# A helical minibinder on the barrel face of an archaeal cupin

The surface in question is one face of a β-barrel: a greasy, tyrosine-rich centre ringed by charged residues. It belongs to a cupin 2 conserved barrel domain-containing protein from an uncultured archaeon, and the binder covering it is a 69-residue helical minibinder. Structures and outcomes alike are computed here: each complex is predicted, then judged at its interface, and nothing has been measured.

Target sequence: MVVKNVEKVWGREEWLVNEPEYCAKYLYVNQGACCSMHCHPRKKETFCWVKGDLTVEIDRIPYALTKGIEPLTIMPGINHQFYGKGEENVILEVSTHHEDSDVVRLNESKSG

Starting binder: QNLSSDDRLLRVARAFMKMEEIVDEKPDGEKVSEDEIEEAAEELYKDGVFKSVEEIERLIRAVAEHKAR

Predicted structure:
């Protein structure tokens, strides 16, 4: 029941839903890979741990995203970057509505 | 930051975390039954976040399918 699959340099996304009111995605992050350092001017998002071992840098502060860690909320305009440390890493992202144009990237993603 | 408009997104996030919990509580190899899905969806529907019970049931099945991998 996946609405959309998106391949990324760092892994892939499986979109469960993208409604005007909310969006939910699974983010699969390869070992040693990271997304760009970026922000979303409009989107608010929450990263929930599902599997693996990740670091999420939020406003230049590194946070662990591992089993038992509370979800990490990222307000609009706040720069962030996730990094996959485990062999298989999965984040559940729950956010407001997603638009592709709603991003400002500071650098490039890296594969593992 | 913790504004009234943010309550809706927090409710959605809590709902997905509850779906994850329901699926994760099952022993390995055991699937969430249709009765359990319906019951959980009815409960989650009470929050007024989702458009229908059927939408929630579909989302619970998607979460269950993902975790089975």
């Amino acid at each position: 029941m996946v609405v959309k699959n998106v391949e990324k340099v760092w892994g892939r996304e499986e979109w469960l839903v993208n409604e005007p009111e909310y969006c939910a995605k699974y983010l699969y992050v390869n070992q040693g890979a990271c997304c760009s350092m970026h922000c979303h001017p409009r989107k608010k998002e929450t990263f929930c741990w599902v599997k693996g071992d990740l670091t999420v840098e939020i406003d230049r502060i590194p946070y662990a995203l591992t089993k038992g860690i509370e979800p990490l909320t990222i307000m609009p305009g706040i720069n962030h970057q996730f990094y996959g440390k485990g062999e298989e890493n999965v984040i559940l992202e729950v956010s407001t509505h997603h638009e592709d144009s709603d991003v400002v990237r500071l650098n490039e993603s890296k594969s593992g | 930051q913790n504004l009234s408009s943010d309550d809706r997104l927090l409710r959605v996030a809590r709902a997905f975390m509850k779906m994850e919990e329901i699926v994760d509580e099952k022993p390995d190899g055991e699937k969430v039954s249709e009765d359990e899905i319906e019951e959980a969806a009815e409960e989650l529907y009470k929050d007024g976040v989702f458009k229908s019970v059927e939408e929630i049931e579909r989302l619970i099945r998607a979460v269950a399918e993902h975790k089975a991998r």

On the target, L16, V17, Y22, A24, Y26, L92 and V94 form the nonpolar centre. Around it lie R12, E14, E19, E21, K44 and E70, with M1 at one edge. The starting binder lays helix 1 across the centre, with L9, V12, A13, F16 and M17 facing the target. Its loop residue F50 and helix 3 residues E55, L59, A62 and H66 cover the rest, and R69 pairs with the target's E14.

Each variant below changes the incumbent, meaning the best design so far, and replaces it only if predicted to be better.

## V12->A and K51->M

This variant changes V12 in helix 1 and K51 in a loop, and it is expected to be a weaker binder than the starting design, which stays the incumbent. V12 rests against the target's Y22 and V94; A12 only grazes V94. M51 gains contact with Y22, where K51 had no steady partner, but the binder's F16 loses its own hold on Y22. Alanine's smaller side chain probably leaves the nonpolar surface less well covered, though the paired change blurs the blame.

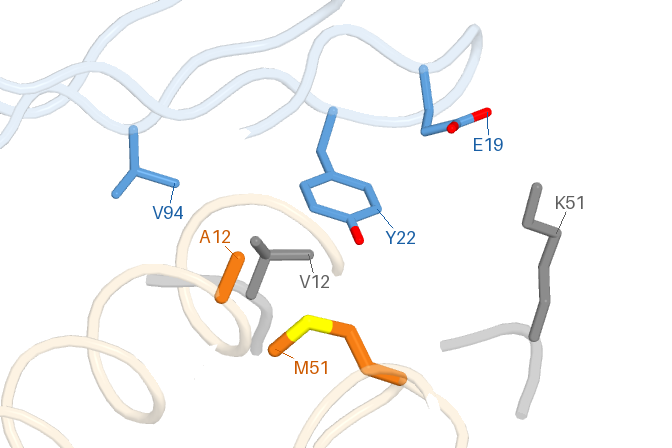
V12->A and K51->M beside the target's E19, Y22 and V94, with the old side chains gray, the new ones orange and the target's residues blue. Each close-up shows one of several predicted models, with close polar atoms joined by dashes; the text follows the consensus of the predictions, so the two can differ.

## E65->I

Here the only change is at E65 in helix 3, and the variant is expected to be a stronger binder. It becomes the incumbent. E65 sits at the edge of the interface, only just reaching the target's M1, and I65 has no steady contact at all in this model. The contacts therefore don't explain the gain.

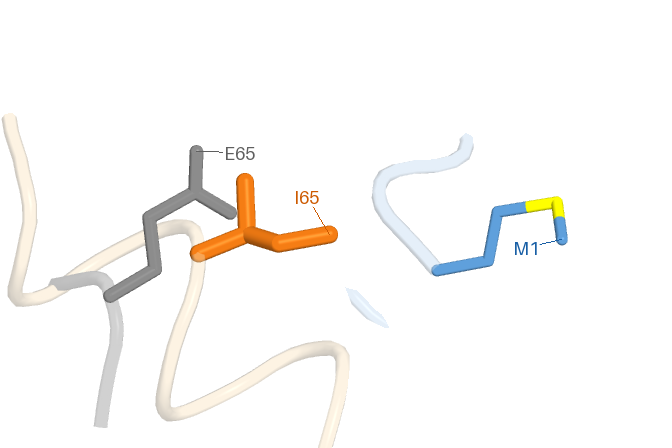
E65->I near the target's M1.

## F50->Y and A62->V

With F50 changed in the loop and A62 in helix 3, the design is expected to be a much weaker binder, so the incumbent stands. Y50 still stacks against the target's Y22, as F50 did. V62 trades A62's contact with M1 for one with L16, and the binder's K51 gains a salt bridge with the target's E19. F16 and L59 both let go of Y22. These mixed exchanges don't account for so large a drop, and the two changes can't be separated.

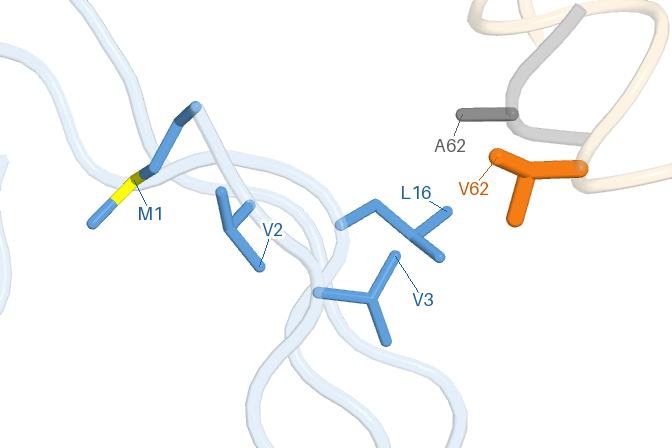
A62->V with the target's M1, V2, V3 and L16.

## E55->V

Replacing E55 in helix 3 is, on its own, expected to give a weaker binder; the incumbent is kept. E55 both hydrogen-bonds to the target's Y22 and lies against it. V55 merely brushes that tyrosine, and the binder's F16 loses touch with it too. The likely reason is simple: valine's side chain cannot hydrogen-bond, so a polar link to Y22 disappears.

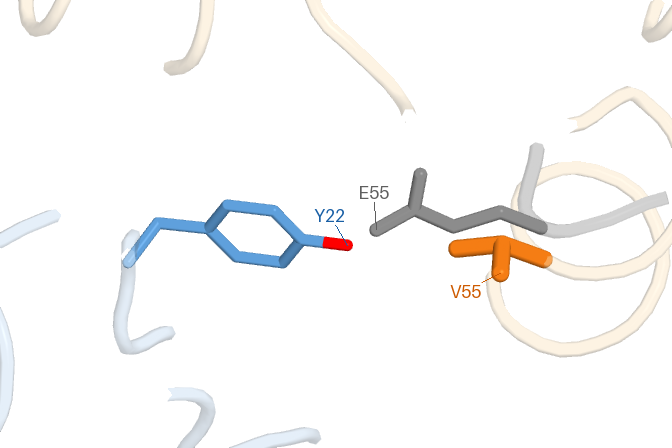
E55->V beside the target's Y22.

## L3->V and E20->I

This variant alters L3 in the N-terminal loop and E20 in helix 1. It is expected to be a stronger binder and becomes the incumbent. E20 hydrogen-bonds to the target's Y26 and lies against it; I20 gives up the hydrogen bond but covers both Y26 and L92. V3 now touches T73, which L3 did not steadily reach, and the binder's M17 also meets L92. There are costs: H66 loses Y28, and A62 loses M1. A nonpolar side chain plausibly suits the ground between Y26 and L92 better than a charged one, although V3 may share the credit.

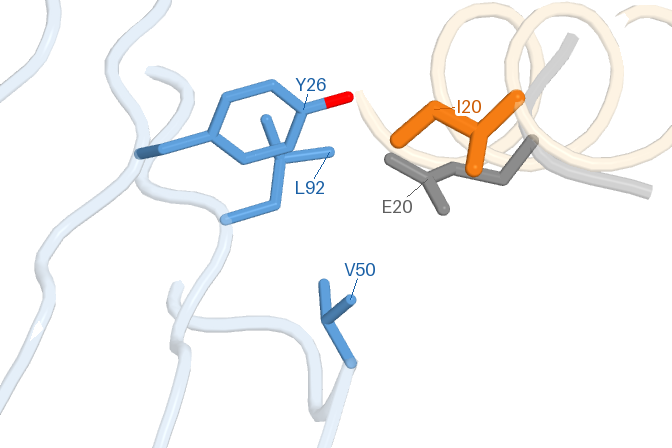
E20->I with the target's Y26, V50 and L92.

## L9->E, L10->R and A62->F

Two neighbours in helix 1, L9 and L10, change along with A62 in helix 3. The result is expected to be a far weaker binder, and the incumbent remains. L9 nestles among the target's K44, E45, V94 and S95. E9 keeps K44 and S95 and hydrogen-bonds to T46, including its backbone, but loses V94 and E45. R10 swaps L10's contact with P71 for a hydrogen bond to T73, while F62 reaches V3 and L16. Charged side chains are probably a poor exchange for leucines over this partly nonpolar patch, but F62 could also contribute to the loss.

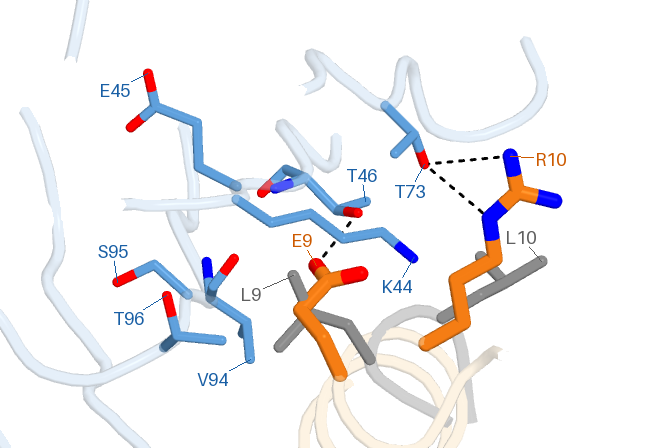
L9->E and L10->R among the target's K44, E45, T46, T73, V94, S95 and T96.

## Q1->D and A13->V

Changing Q1 at the N-terminus and A13 in helix 1 leaves predicted binding about level, so the incumbent holds its place. The binder shifts in its pose. D1 loses Q1's contact with the target's I58 and its backbone pairing with T73, whereas V13 keeps A13's contacts with T46 and V94. The salt bridge to K44 passes from the binder's D7 to D6, and K51 picks up one with E19. Gains and losses seem to offset each other.

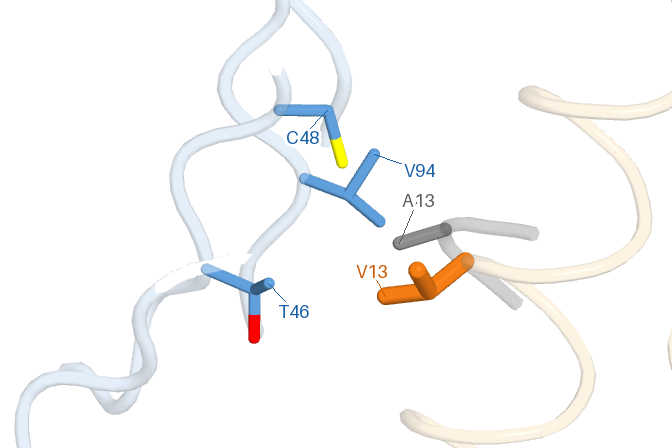
A13->V with the target's T46, C48 and V94.

## A13->I and E55->I

This time A13 in helix 1 and E55 in helix 3 both become isoleucine, and the variant is expected to be a much weaker binder. The incumbent stays. I13 still touches the target's T46 and V94, but I55 has no steady contact, so both the hydrogen bond and the packing that E55 gave Y22 are gone. The pose moves as well. Losing the polar partner for Y22 is a likely contributor, though the bulkier residue at position 13 may matter too.

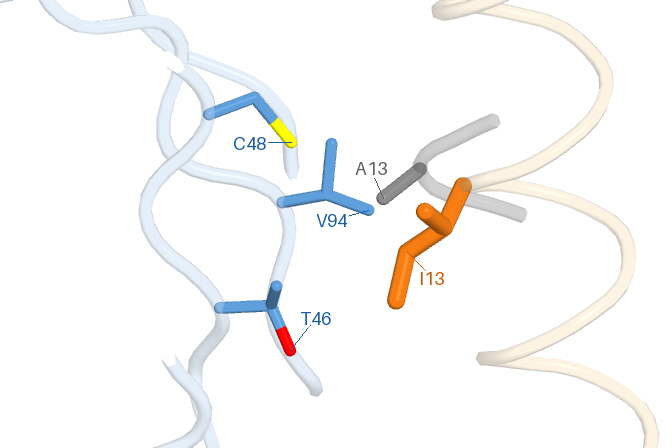
A13->I with the target's T46, C48 and V94.

## V12->P and E55->Q

Proline replaces V12 in helix 1 and glutamine replaces E55 in helix 3; the outcome is expected to be a far weaker binder, and the incumbent is retained. Q55 preserves both the hydrogen bond to the target's Y22 and the packing on it. P12 loses Y22 and scarcely meets V94, and the pose shifts, costing the binder's R14 its salt bridge with E70. Proline fits poorly inside a helix, which makes it the likelier source of trouble, though the pairing leaves this unproven.

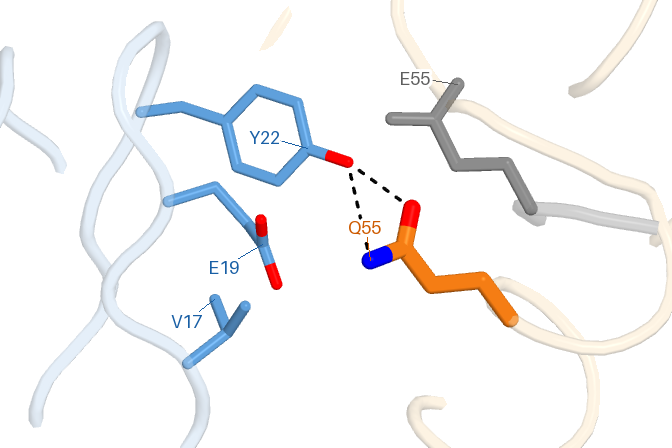
E55->Q with the target's V17, E19 and Y22.

## R8->H and F50->M

Changes to R8 in helix 1 and F50 in the loop give what is expected to be a stronger binder, the new incumbent. H8 has no steady contact, and R8 had only grazed the target's E21. M50 keeps F50's place against Y22. Next door, K51 gains a salt bridge with E19, and its backbone hydrogen-bonds to Y22. Against that, F16 and L59 lose Y22, and E55 now sits near E19, a like charge. The added polar ties around K51 may help, but neither change is isolated.

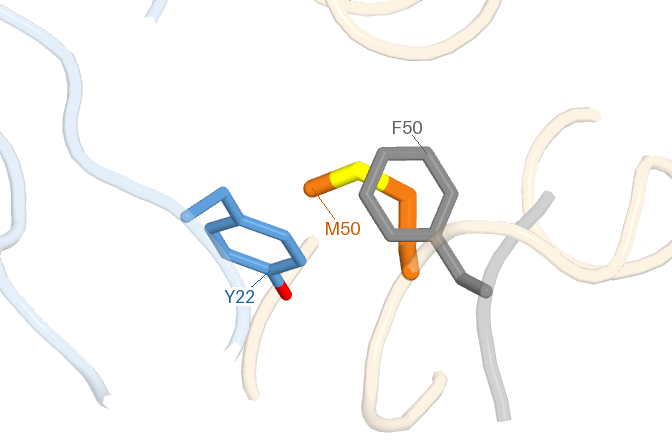
F50->M against the target's Y22.

## K31->E, R61->K and H66->V

The changes fall at K31 in a loop and at R61 and H66 in helix 3. The variant is expected to be a stronger binder and takes over as the incumbent. Neither position 31 nor position 61 has a steady target contact before or after. H66 lies on the target's Y26 and Y28 and hydrogen-bonds to Y28; V66 gives up Y28 and rests on Y26 and E14. The binder's I20 also settles against L92. A compact nonpolar side chain may suit Y26 well, yet the other two changes can't be ruled out.

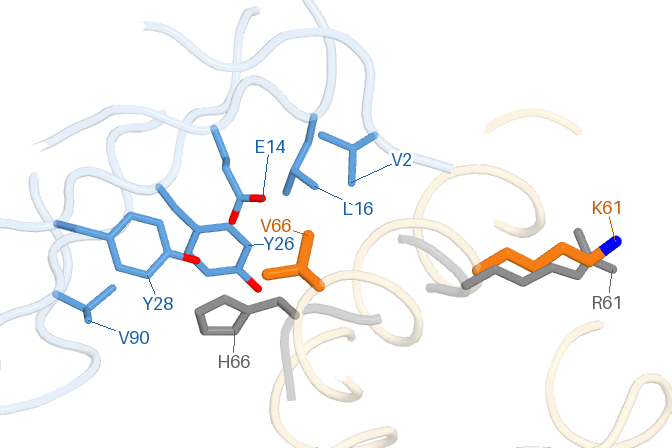
H66->V and R61->K with the target's V2, E14, L16, Y26, Y28 and V90.

## L9->F, V12->E and E55->M

With L9 and V12 changed in helix 1 and E55 in helix 3, the variant is expected to be a far weaker binder, leaving the incumbent in place. The prediction no longer settles on a reliable way of docking, so the new contacts can't be read. What is at stake is clear from the old ones: L9 on the target's K44, E45, V94 and S95, V12 on Y22 and V94, and E55 on Y22. A charge at position 12, facing nonpolar V94, is one plausible problem among three changes.

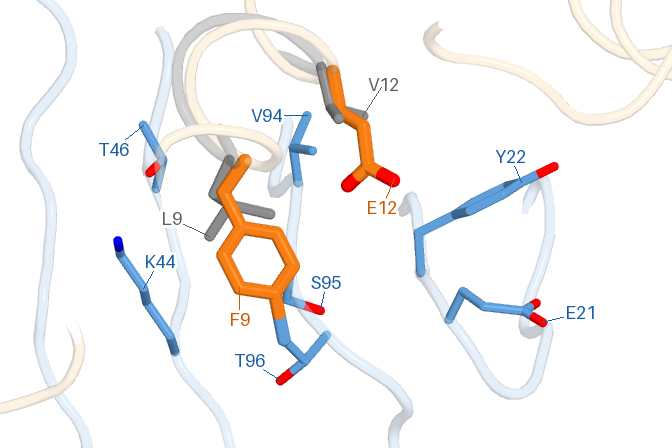
L9->F and V12->E with the target's E21, Y22, K44, T46, V94, S95 and T96.

## K51->R, A62->V and I65->L

This variant touches K51 in the loop and A62 and I65 in helix 3. It is expected to be a weaker binder, and the incumbent stays. R51 keeps the salt bridges with the target's E19 and E21 but loses the backbone hydrogen bond to Y22. V62 adds L16 to A62's contact with M1. I65, which in the incumbent does rest on M1, gives way to an L65 that hardly reaches it. Charge alone evidently doesn't replace everything K51 offers, but three changes share the result.

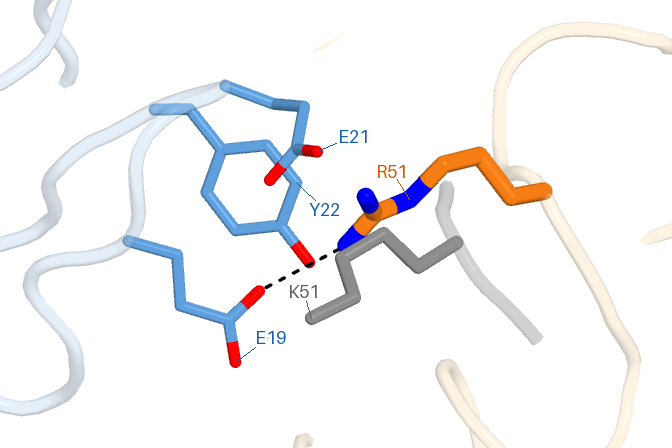
K51->R with the target's E19, E21 and Y22.

## L10->N and M50->F

Asparagine at L10 in helix 1, together with phenylalanine at M50 in the loop, is expected to make a weaker binder; the incumbent survives. N10 hydrogen-bonds to the target's T46 and T73 but abandons P71, the nonpolar partner of L10. F50 still covers Y22, and F16 and L59 return to it. At the N-terminus, however, Q1 loses I58 and V3 loses T73. Polar N10 may not repay the lost nonpolar contact, though F50 is an equal suspect.

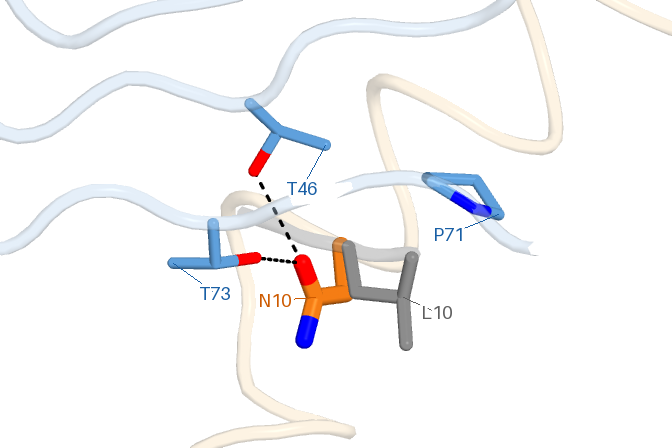
L10->N with the target's T46, P71 and T73.

## A13->S

A lone change at A13 in helix 1 leaves predicted binding about the same, and the incumbent is kept. S13 still lies on the target's V94 and turns its contact with T46 into a hydrogen bond. Elsewhere, the binder's R14 loses its salt bridge with E70. Serine is nearly as small as alanine, which probably explains why it is tolerated.

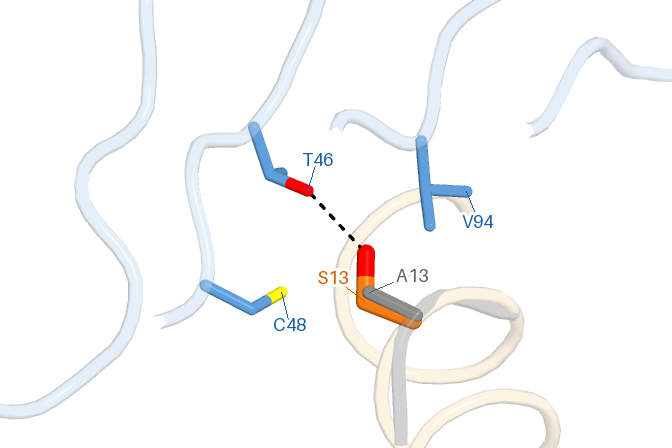
A13->S with the target's T46, C48 and V94.

## V49->I and E55->R

Altering V49 in the loop and E55 in helix 3 yields what is expected to be a much weaker binder, so the incumbent stands. V49 only skims the target's Y22, and I49 has no steady contact. R55 exchanges E55's awkward closeness to E19 for a salt bridge, but loses both the hydrogen bond to Y22 and the packing on it. M50 comes away from Y22 as well. Relieving the charge clash seems not to make up for losing the tyrosine.

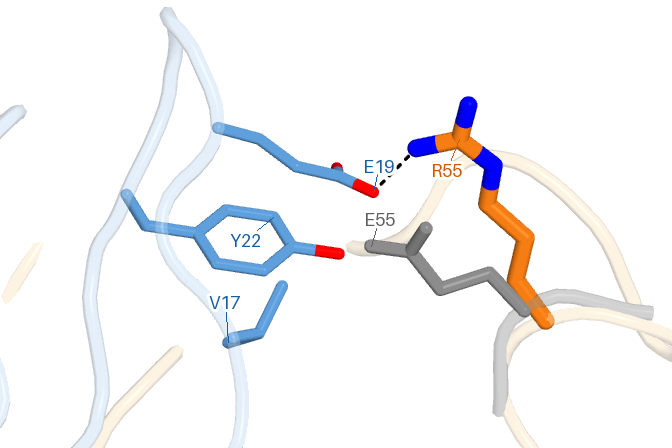
E55->R with the target's V17, E19 and Y22.

## Q1->W, L9->V and I65->T

These changes sit at the N-terminus, in helix 1 and in helix 3, and together are expected to give a weaker binder. The incumbent is unchanged. W1 leaves the target's I58 and T73 for M75. V9 keeps all of L9's partners: K44, E45, V94 and S95. T65 loses I65's contact with M1, and V3 drops T73. Losing nonpolar cover at both edges may explain the decline, but no single change can be blamed.

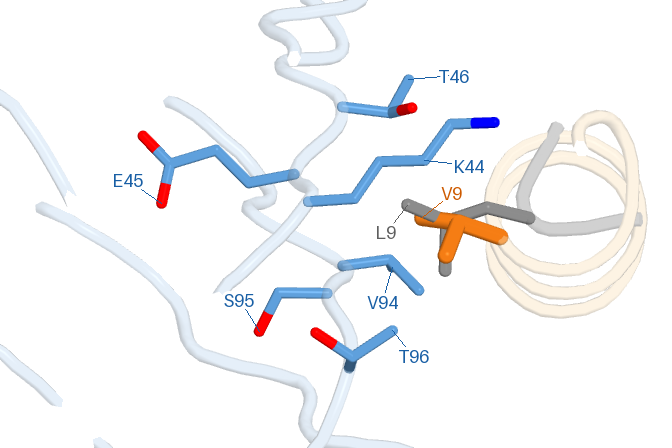
L9->V with the target's K44, E45, T46, V94, S95 and T96.

## The best design

The best design overall is the one that arose with K31->E, R61->K and H66->V, which also carries L3->V, R8->H, E20->I, F50->M and E65->I. It is expected to be a far stronger binder than the starting design, and its predicted interface is confident.

Final binder: QNVSSDDHLLRVARAFMKMIEIVDEKPDGEEVSEDEIEEAAEELYKDGVMKSVEEIERLIKAVAIVKAR

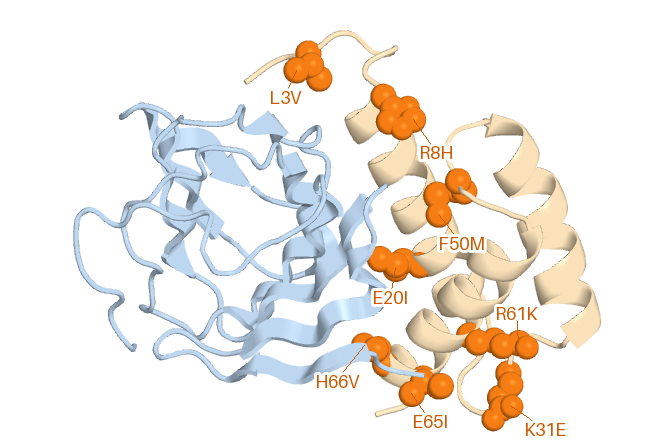
The whole final complex, with the target pale blue, the binder pale orange, and the side chains that differ from the start shown as orange spheres.

## What this target wants from a binder

The predictions favor a nonpolar helix 1 over the target's central strands. L9, V12, F16, M17 and I20 carry it, meeting V94, Y22, L16, L92 and Y26, while L10 covers P71. Every variant that replaced L9, L10 or V12 fell short, always in company with other changes, so keeping them is the cautious choice. Position 13 accepts small side chains: serine is neutral by itself, and valine was neutral alongside another change.

Y22 wants a polar partner as well as cover. E55 supplies both, and the valine variant shows on its own that losing them is costly. Glutamine keeps the contacts, but was tried only beside a disruptive proline. At position 50, methionine looks preferable to phenylalanine or tyrosine, with the doubt that each was tested in combination. K51 is worth keeping for its salt bridges with E19 and E21.

Along helix 3, the predictions favor isoleucine at 65, a change that helped by itself, and probably valine at 66. A62 is best left small, since no larger replacement came out ahead, though none was tried alone. What to avoid is polar or charged residues over the nonpolar centre, proline within helix 1, and trading contact with Y22 for a salt bridge nearby.